# Guess the mutant: a minibinder against FlhE

The target is the flagellar protein FlhE from Cupriavidus, perhaps a single domain of it. Every structure and outcome here is computed from modelled interfaces; none has been measured at the bench.

Target sequence: MRGPGRAAPRVQACVATGVAALGLATAVPPVRADEGGPGHAWQSVVQGPMLSVRGMRILSPALRPGAMPALATGKVTSVRWQYTFSGVPPHDLQVYLCNGSRCVLLPAAQGHTEAFRGDAAAQDFTFAFLAPGRGALAPVLQGRANQVIVDYR

Starting binder, 69 residues: MPSFDIISIRFSEGWTIELTPQSDPEAFYALRYAARSGDDERAERLLRRLLRKYYGPNFNMEFEIEAEQ

Backbone model:
Amino acid sequence: MRGPGRAAPRVQACVATGVAALGLATAVPPVRADEGGPGHAWQSVVQGPMLSVRGMRILSPALRPGAMPALATGKVTSVRWQYTFSGVPPHDLQVYLCNGSRCVLLPAAQGHTEAFRGDAAAQDFTFAFLAPGRGALAPVLQGRANQVIVDYR
Amino acid sequence: MPSFDIISIRFSEGWTIELTPQSDPEAFYALRYAARSGDDERAERLLRRLLRKYYGPNFNMEFEIEAEQ
Repeated sequence: MRGPGRAAPRVQACVATGVAALGLATAVPPVRADEGGPGHAWQSVVQGPMLSVRGMRILSPALRPGAMPALATGKVTSVRWQYTFSGVPPHDLQVYLCNGSRCVLLPAAQGHTEAFRGDAAAQDFTFAFLAPGRGALAPVLQGRANQVIVDYR
Repeated sequence: MPSFDIISIRFSEGWTIELTPQSDPEAFYALRYAARSGDDERAERLLRRLLRKYYGPNFNMEFEIEAEQ
């Protein structure tokens, strides 16, 4: 009697095939802990400024929503940032990320924050750099990429 | 500190320096005096000297001095 064994192997084969194929295309699910609908994001990258002197506050170029700012309607949920330099910045470098509503002190060269939550998402961002004290900053730090990724809905 | 003790310099690449007296008070006050007097050529000359002092002798970016507000 040889009827029923055929159904079980096919079910196993279909499951294994389906899981493997989809896992590659969607292996990066957005890690969203939000309760609302699907989020949106924009990002901007600019060339960071040169830092050469203490006691002088230096602002990055504006980081803008890009070519279609009208599509950035809604409110910020979180912001990810990154800034880099040609060398190791001094440990007392103060770095703020600012939009039109507020400035937020950054604890590290990269990270994320919810401190802009509720601000209009279409606002530009700017990094502000200050090495406190007086005199030359040696060696001179060449700014590299300054980046934000703005999540909003 | 006084709210108007900042001179903002915008570079053509879009970044900005906020000069205060804390880093170089003599250069700051000389530059402020030239700017307040409307002597734009002197103000530019003083600022280029300051920028080359801190950014090196080949620093040659175009900039605008934003008027004291």

In the starting model, a binder strand lies beside the target strand Arg57-Ile58-Leu59. The backbones of binder Thr16 and Glu18 hydrogen-bond with target Leu59 and Arg57, and Glu18 adds a salt bridge to Arg57. Binder Trp15 covers target Pro49, Ile58 and Pro61, while binder Ile17 and Leu19 sit against target Met56. From a binder helix, Tyr54 and Tyr55 reach the loop around target Met50, Ser52 and Val53.

Each mutant below is built on the incumbent, the best design so far. Try to guess each answer before reading it.

## R10Y + W15T

Q: Binder Arg10, on a strand, has no steady target contact; Trp15 rests on target Pro49, Ile58 and Pro61. If R10Y + W15T went into the binder, would the complex with the target be more or less stable?

A: Less stable, by prediction, so the incumbent stays. The model finds no trustworthy placement for this mutant, so its contacts can't be read. A likely factor is that threonine is much smaller than tryptophan and offers no aromatic face to the prolines.

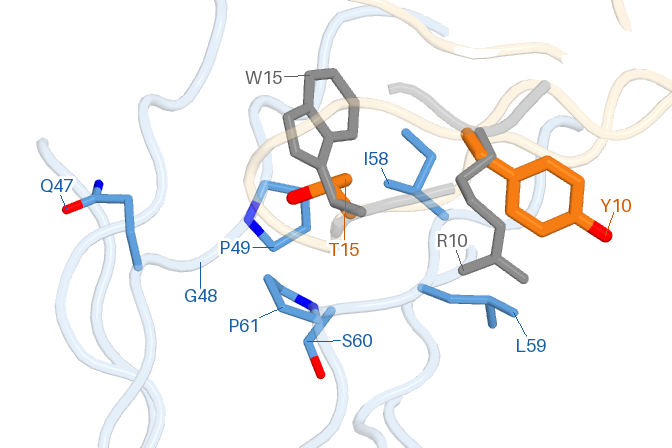
R10Y + W15T laid onto the earlier pose, near target Pro49, Ile58 and Pro61; old side chains are gray, new ones orange and target residues blue. The close-ups each come from a single predicted structure, whose polar contacts are dashed; only those that persist from model to model count as bonds in the text.

## R10Y + T16I

Q: Here R10Y joins a swap at binder Thr16, which pairs with target Leu59 through its backbone and also rests against it. Should R10Y + T16I be considered a gain-of-binding variant?

A: No, it is predicted to lose binding, and by a wide margin; the incumbent stays. Again no reliable pose emerges. The contacts don't explain the size of the drop, since isoleucine keeps a backbone that can pair.

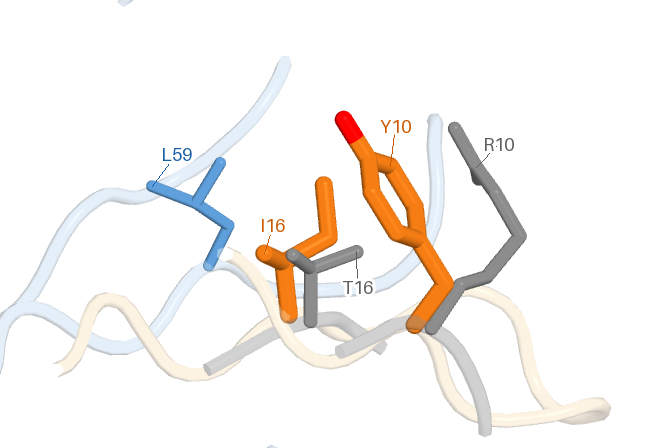
R10Y + T16I laid onto the earlier pose, with target Leu59.

## W15T + Q22E

Q: Trp15 covers target Pro49, Ile58 and Pro61, and loop residue Gln22 just grazes target Arg134. Does the W15T + Q22E variant gain or lose affinity for the target compared with the incumbent?

A: It loses affinity, the model predicts, and is not carried forward. Its placement is uncertain. A negative charge near Arg134 should be welcome, so the lost tryptophan surface is the likelier problem, though the pair doesn't prove it.

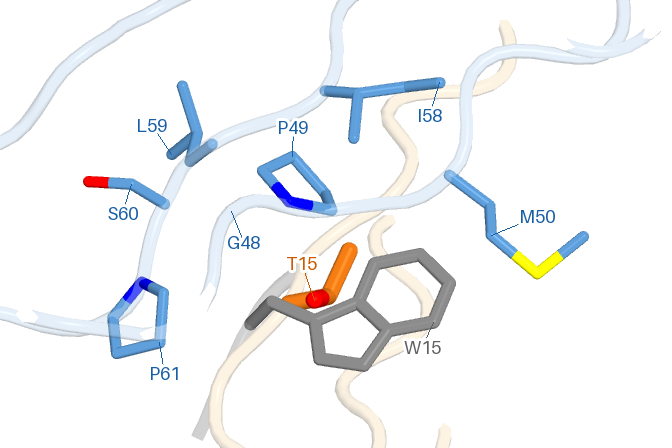
W15T laid onto the earlier pose, with target Pro49, Ile58 and Pro61.

## R10Y + W15T + Q22E

Q: Three swaps now come together: Arg10 without a steady contact, Trp15 on the proline and isoleucine patch, and Gln22 at the edge of target Arg134. Is predicted binding to the target lower or higher after R10Y + W15T + Q22E?

A: Lower, so the incumbent stays. The pose can't be trusted, and no single swap can be blamed. Loss of the large aromatic side chain is a plausible shared cause in the mutants carrying W15T.

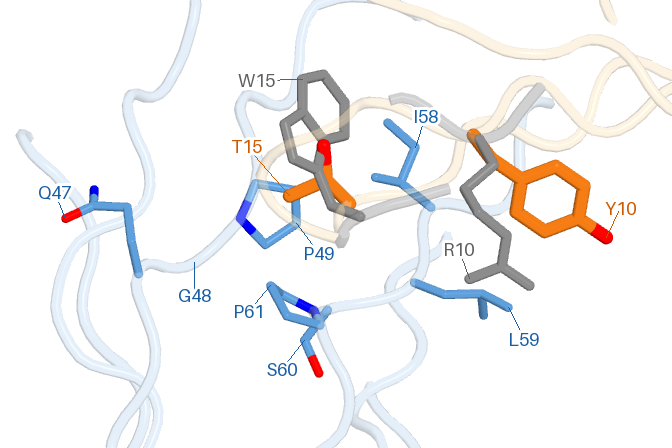
R10Y + W15T laid onto the earlier pose, with target Pro49, Ile58 and Pro61.

## G14A + I17L + E18H

Q: Binder Gly14 skims target Ser60 and Pro61, Ile17 sits on target Met56, and Glu18 pairs with target Arg57 through both backbone and salt bridge. If G14A + I17L + E18H went in, would the complex be more or less stable?

A: Far less stable, by prediction; the incumbent stays. No dependable pose is found. Histidine can't supply glutamate's negative charge to Arg57, which probably contributes, but the three swaps are not separated.

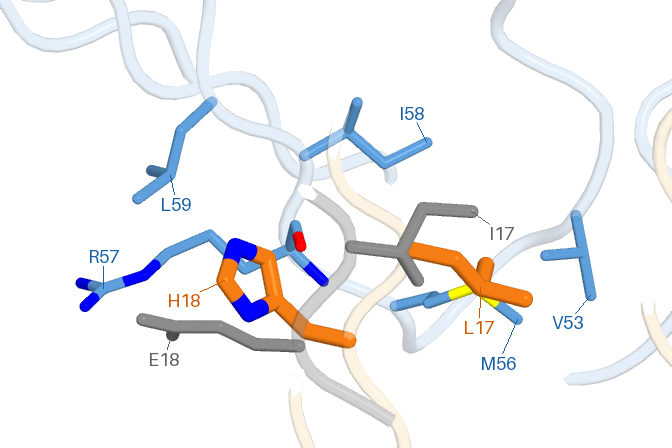
I17L + E18H laid onto the earlier pose, with target Met56, Arg57 and Leu59.

## I6R + L19M

Q: Binder Ile6 has no steady target contact, while Leu19 packs against target Met56. Should I6R + L19M be considered a gain-of-binding variant?

A: Yes, it is predicted to gain binding, and it becomes the new incumbent. Arg6 still makes no steady contact, Met19 keeps its place on Met56, and Tyr55 picks up a hydrogen bond to target Ser52. That extra polar contact may help, but the credit can't be divided between the swaps.

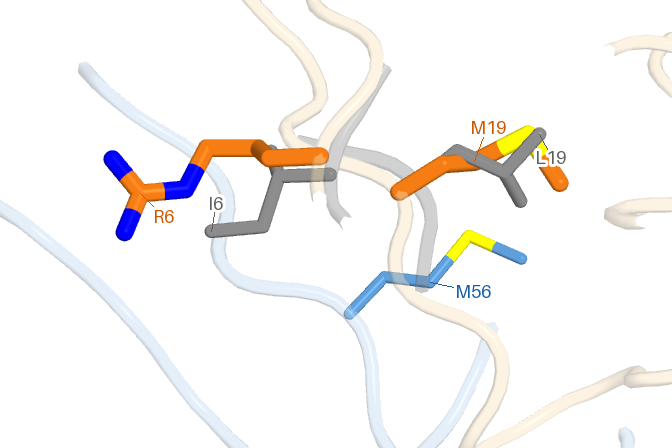
I6R + L19M, with target Met56.

## G14V + Y55A + F59V

Q: Gly14 skims target Ser60 and Pro61. Tyr55 hydrogen-bonds to Ser52 and to the backbone of Met50, and lies against both; Phe59 lightly brushes Met50. Does the G14V + Y55A + F59V variant gain or lose affinity compared with the incumbent?

A: It loses affinity by a large margin, the model predicts, and is dropped. The new pose is not reliable. Alanine has neither the ring nor the hydroxyl of tyrosine, a probable part of the loss, though the other swaps may add to it.

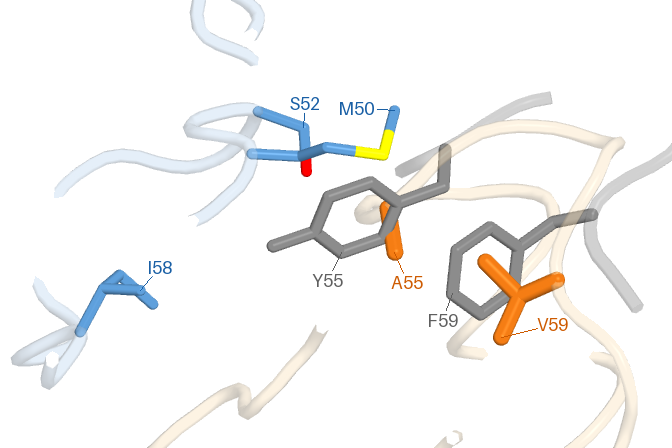
Y55A + F59V laid onto the earlier pose, with target Met50, Ser52 and Ile58.

## S12A + W15T

Q: Loop residue Ser12 has no steady target contact. In this incumbent, Trp15 covers target Pro49, Met50, Ile58, Ser60 and Pro61. Is predicted binding lower or higher after S12A + W15T?

A: Much lower, and the incumbent stays. No firm pose is available. The small, polar threonine is a poor substitute for tryptophan on this mostly nonpolar patch, which may account for much of the loss; what S12A does is unclear.

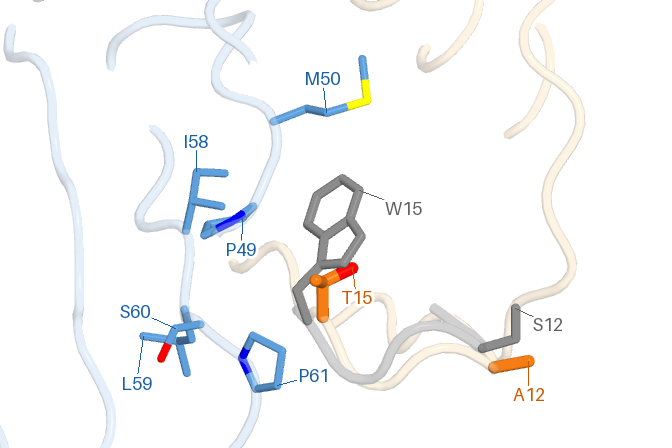
S12A + W15T laid onto the earlier pose, with target Pro49, Met50, Ile58 and Pro61.

## Q22E + L47A

Q: Gln22 now hydrogen-bonds to target Arg134 through its backbone, and helix residue Leu47 has no steady target contact. If Q22E + L47A went in, would the complex be more or less stable?

A: Much more stable, by prediction, and this mutant becomes the incumbent. Yet Glu22 only grazes Arg134 in the new pose, and Ala47 touches nothing steadily. Opposite charges at Glu22 and Arg134 may help, but the contacts don't explain so large a gain.

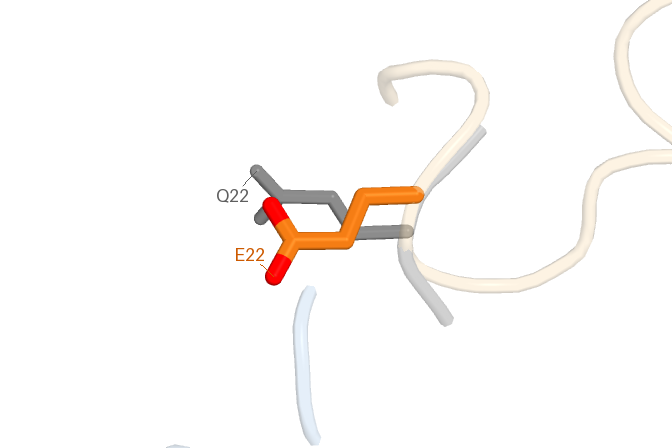
Q22E, with no target residue close enough to be drawn.

## E13D + M19L + I65V

Q: Binder Glu13 grazes target Pro61, Met19 packs on target Met56, and Ile65 has no steady contact. M19L brings back the starting residue. Should E13D + M19L + I65V be considered a gain-of-binding variant?

A: Yes, it is predicted to gain binding, and all three swaps are carried forward. Asp13 still grazes Pro61, Leu19 still covers Met56, and Val65 touches nothing steadily. Elsewhere, the Thr20 side chain gains a hydrogen bond to the backbone of target Gly55, a possible source of the improvement.

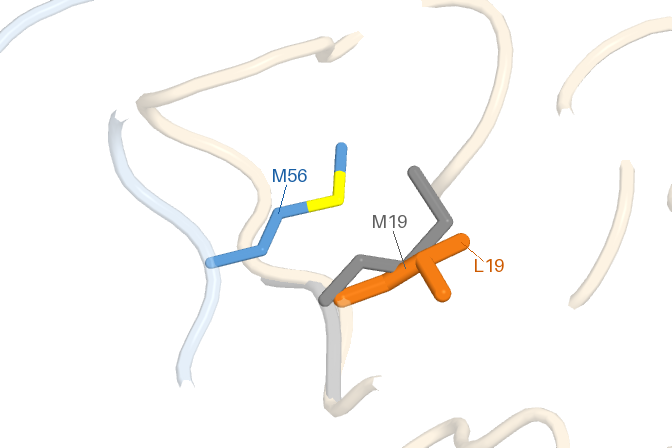
M19L, with target Met56.

## R10Y + T16I + D24E

Q: Arg10 has no steady contact, Thr16 pairs with target Leu59, and loop residue Asp24 lightly touches target Met56. Does the R10Y + T16I + D24E variant gain or lose affinity compared with the incumbent?

A: It loses affinity by a large margin, according to the prediction, so the incumbent stays. Ile16 keeps the backbone pairing, Glu24 now packs on Met56, and Ser23 gains a hydrogen bond to the Gly55 backbone. But the binder shifts: Trp15 leaves Met50, Ile17 leaves Ile58, and Thr20 loses its hydrogen bond to Gly55. Those losses probably outweigh the gains.

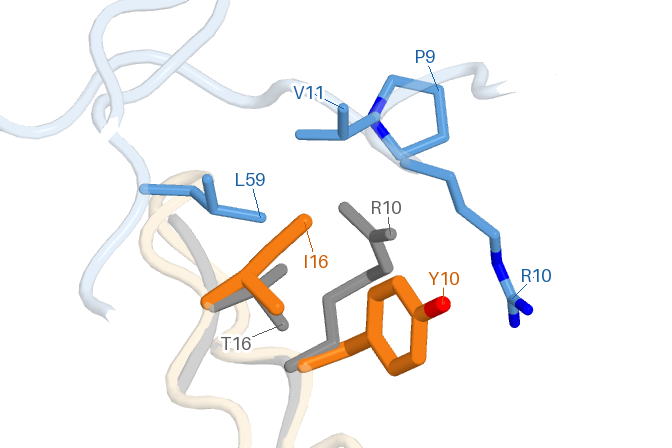
R10Y + T16I, with the old binder laid onto the new pose; target Pro9, Arg10, Val11 and Leu59 are drawn.

## S12A + T16I + L19M

Q: Ser12 has no steady contact, Thr16 pairs with and packs on target Leu59, and Leu19 covers target Met56. Is predicted binding lower or higher after S12A + T16I + L19M?

A: Much lower; the incumbent stays. Even so, Ile16 keeps both its pairing and its packing, and Met19 still covers Met56. The listed contacts don't explain this result.

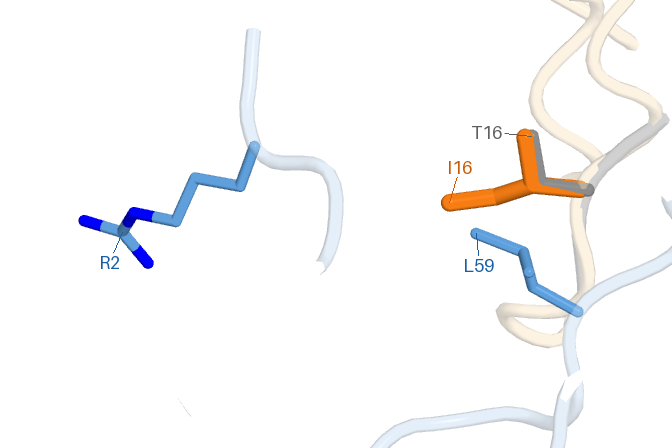
T16I, with target Arg2 and Leu59.

## S12A + W15T, on the newer incumbent

Q: This pair returns on a changed background, where Trp15 covers target Pro49, Met50, Ile58 and Pro61 and Ser12 still has no steady contact. Would the complex be more or less stable?

A: Less stable, by prediction, and the pair is not kept. Thr15 holds on to Pro49 and Pro61 but loses Met50 and Ile58. Tyr55 gains a hydrogen bond to Ser52, while Tyr54 loses its backbone one there. Threonine's smaller size fits the lost packing.

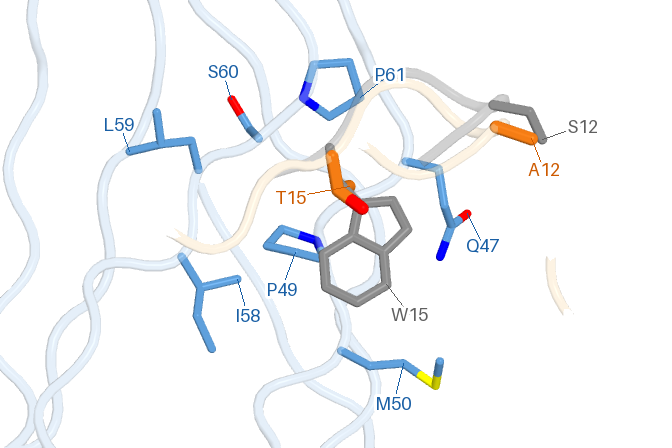
S12A + W15T, with target Pro49, Met50, Ile58 and Pro61.

## R10Y + T16I, on the newer incumbent

Q: Another pair returns: Arg10 without a steady contact, and Thr16 paired with target Leu59. Should R10Y + T16I be considered a gain-of-binding variant here?

A: No, it is predicted to lose binding heavily, and the incumbent stays. Ile16 keeps its contacts with Leu59, but the binder shifts. Trp15 trades Met50 for Gly48, Leu59 and Phe129, Thr20 loses its hydrogen bond to Gly55, and Ser23 leaves Met56. The disturbed loop contacts may be part of the cause.

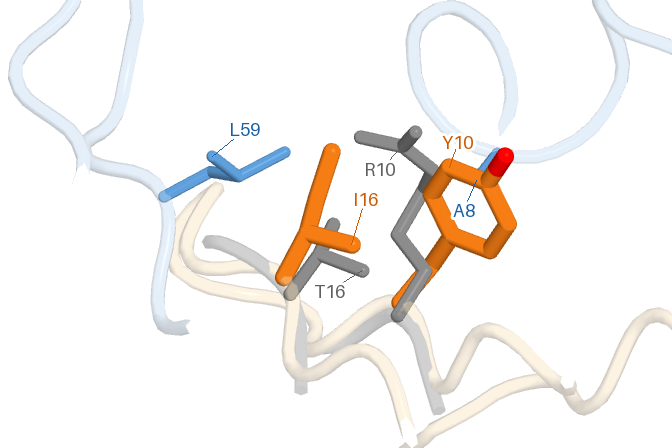
R10Y + T16I, with the old binder laid onto the new pose; target Ala8 and Leu59 are drawn.

## T16I + A67L

Q: Thr16 pairs with target Leu59, and Ala67, on another binder strand, has no steady target contact. Does the T16I + A67L variant gain or lose affinity compared with the incumbent?

A: Neither; affinity is predicted to be about the same, and the incumbent stays. Ile16 keeps its pairing and packing, and Leu67 makes no steady contact. The pairing runs through the backbone, so it can outlast a change of side chain.

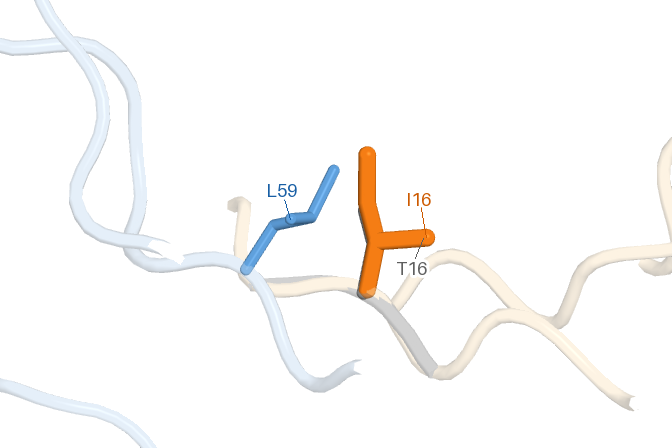
T16I, with target Leu59.

## W15T + T16I + L19M

Q: Trp15 covers target Pro49, Met50, Ile58 and Pro61, Thr16 pairs with Leu59, and Leu19 packs on Met56. Is predicted binding lower or higher after W15T + T16I + L19M?

A: Much lower, and the incumbent stays. Thr15 keeps only Pro49, while Ile16 and Met19 hold their contacts. The pose shifts: Ile17 leaves Ile58, Glu18 no longer packs on Arg57, and Tyr54 loses its backbone hydrogen bond to Ser52, though Tyr55 gains one there. Losing tryptophan's broad nonpolar surface is a likely contributor.

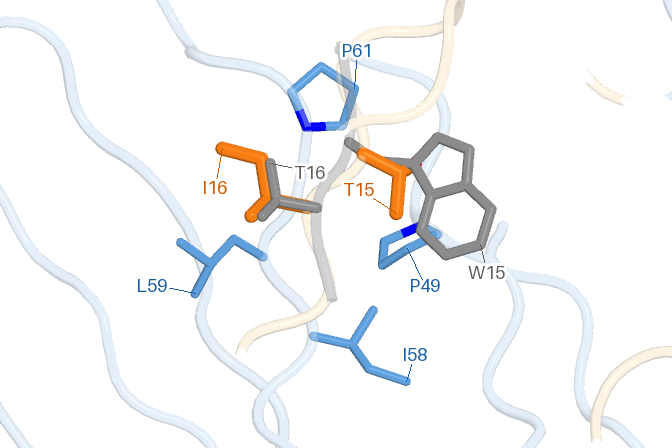
W15T + T16I, with the old binder laid onto the new pose; target Pro49, Ile58, Leu59 and Pro61 are drawn.

## The best design

The last incumbent is the one made by E13D + M19L + I65V. It differs from the start by I6R, E13D, Q22E, L47A and I65V, and is predicted to bind far better.

Final binder: MPSFDRISIRFSDGWTIELTPESDPEAFYALRYAARSGDDERAERLARRLLRKYYGPNFNMEFEVEAEQ

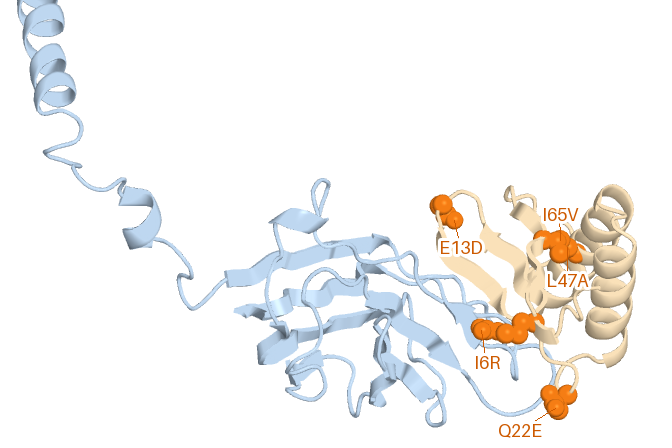
The whole final complex, target pale blue and binder pale orange, with the side chains that differ from the start as orange spheres.

## What this target wants from a binder

The predictions favor a large aromatic at binder position 15, over target Pro49, Met50, Ile58 and Pro61. Every mutant with W15T fares worse, though always with another swap alongside.

Next to it, the backbone pairing of positions 16 and 18 with target Leu59 and Arg57 is worth keeping. Isoleucine at 16 preserves that pairing and is about neutral beside A67L, but it falls in several poor combinations. At 18, an acid suits Arg57; histidine appears only in a heavily losing trio.

Position 19 needs a nonpolar side chain for target Met56. Leucine and methionine both make that contact, and neither is clearly better. Nearby, a small hydroxyl residue at 20 can reach the Gly55 backbone.

On the helix, tyrosine at 55 serves target Met50 and Ser52 with both ring and hydroxyl, and cutting it to alanine looks risky. Glutamate at 22, near Arg134, belongs to the best design, but could not offset the mutants that also carried W15T.

Some lessons lie beyond the contacts. R10Y and S12A appear only in losing mutants, so the predictions advise caution there, without isolating either. I6R joins a gain although the final model places Arg6 near the like-charged target Arg57, so its role remains open.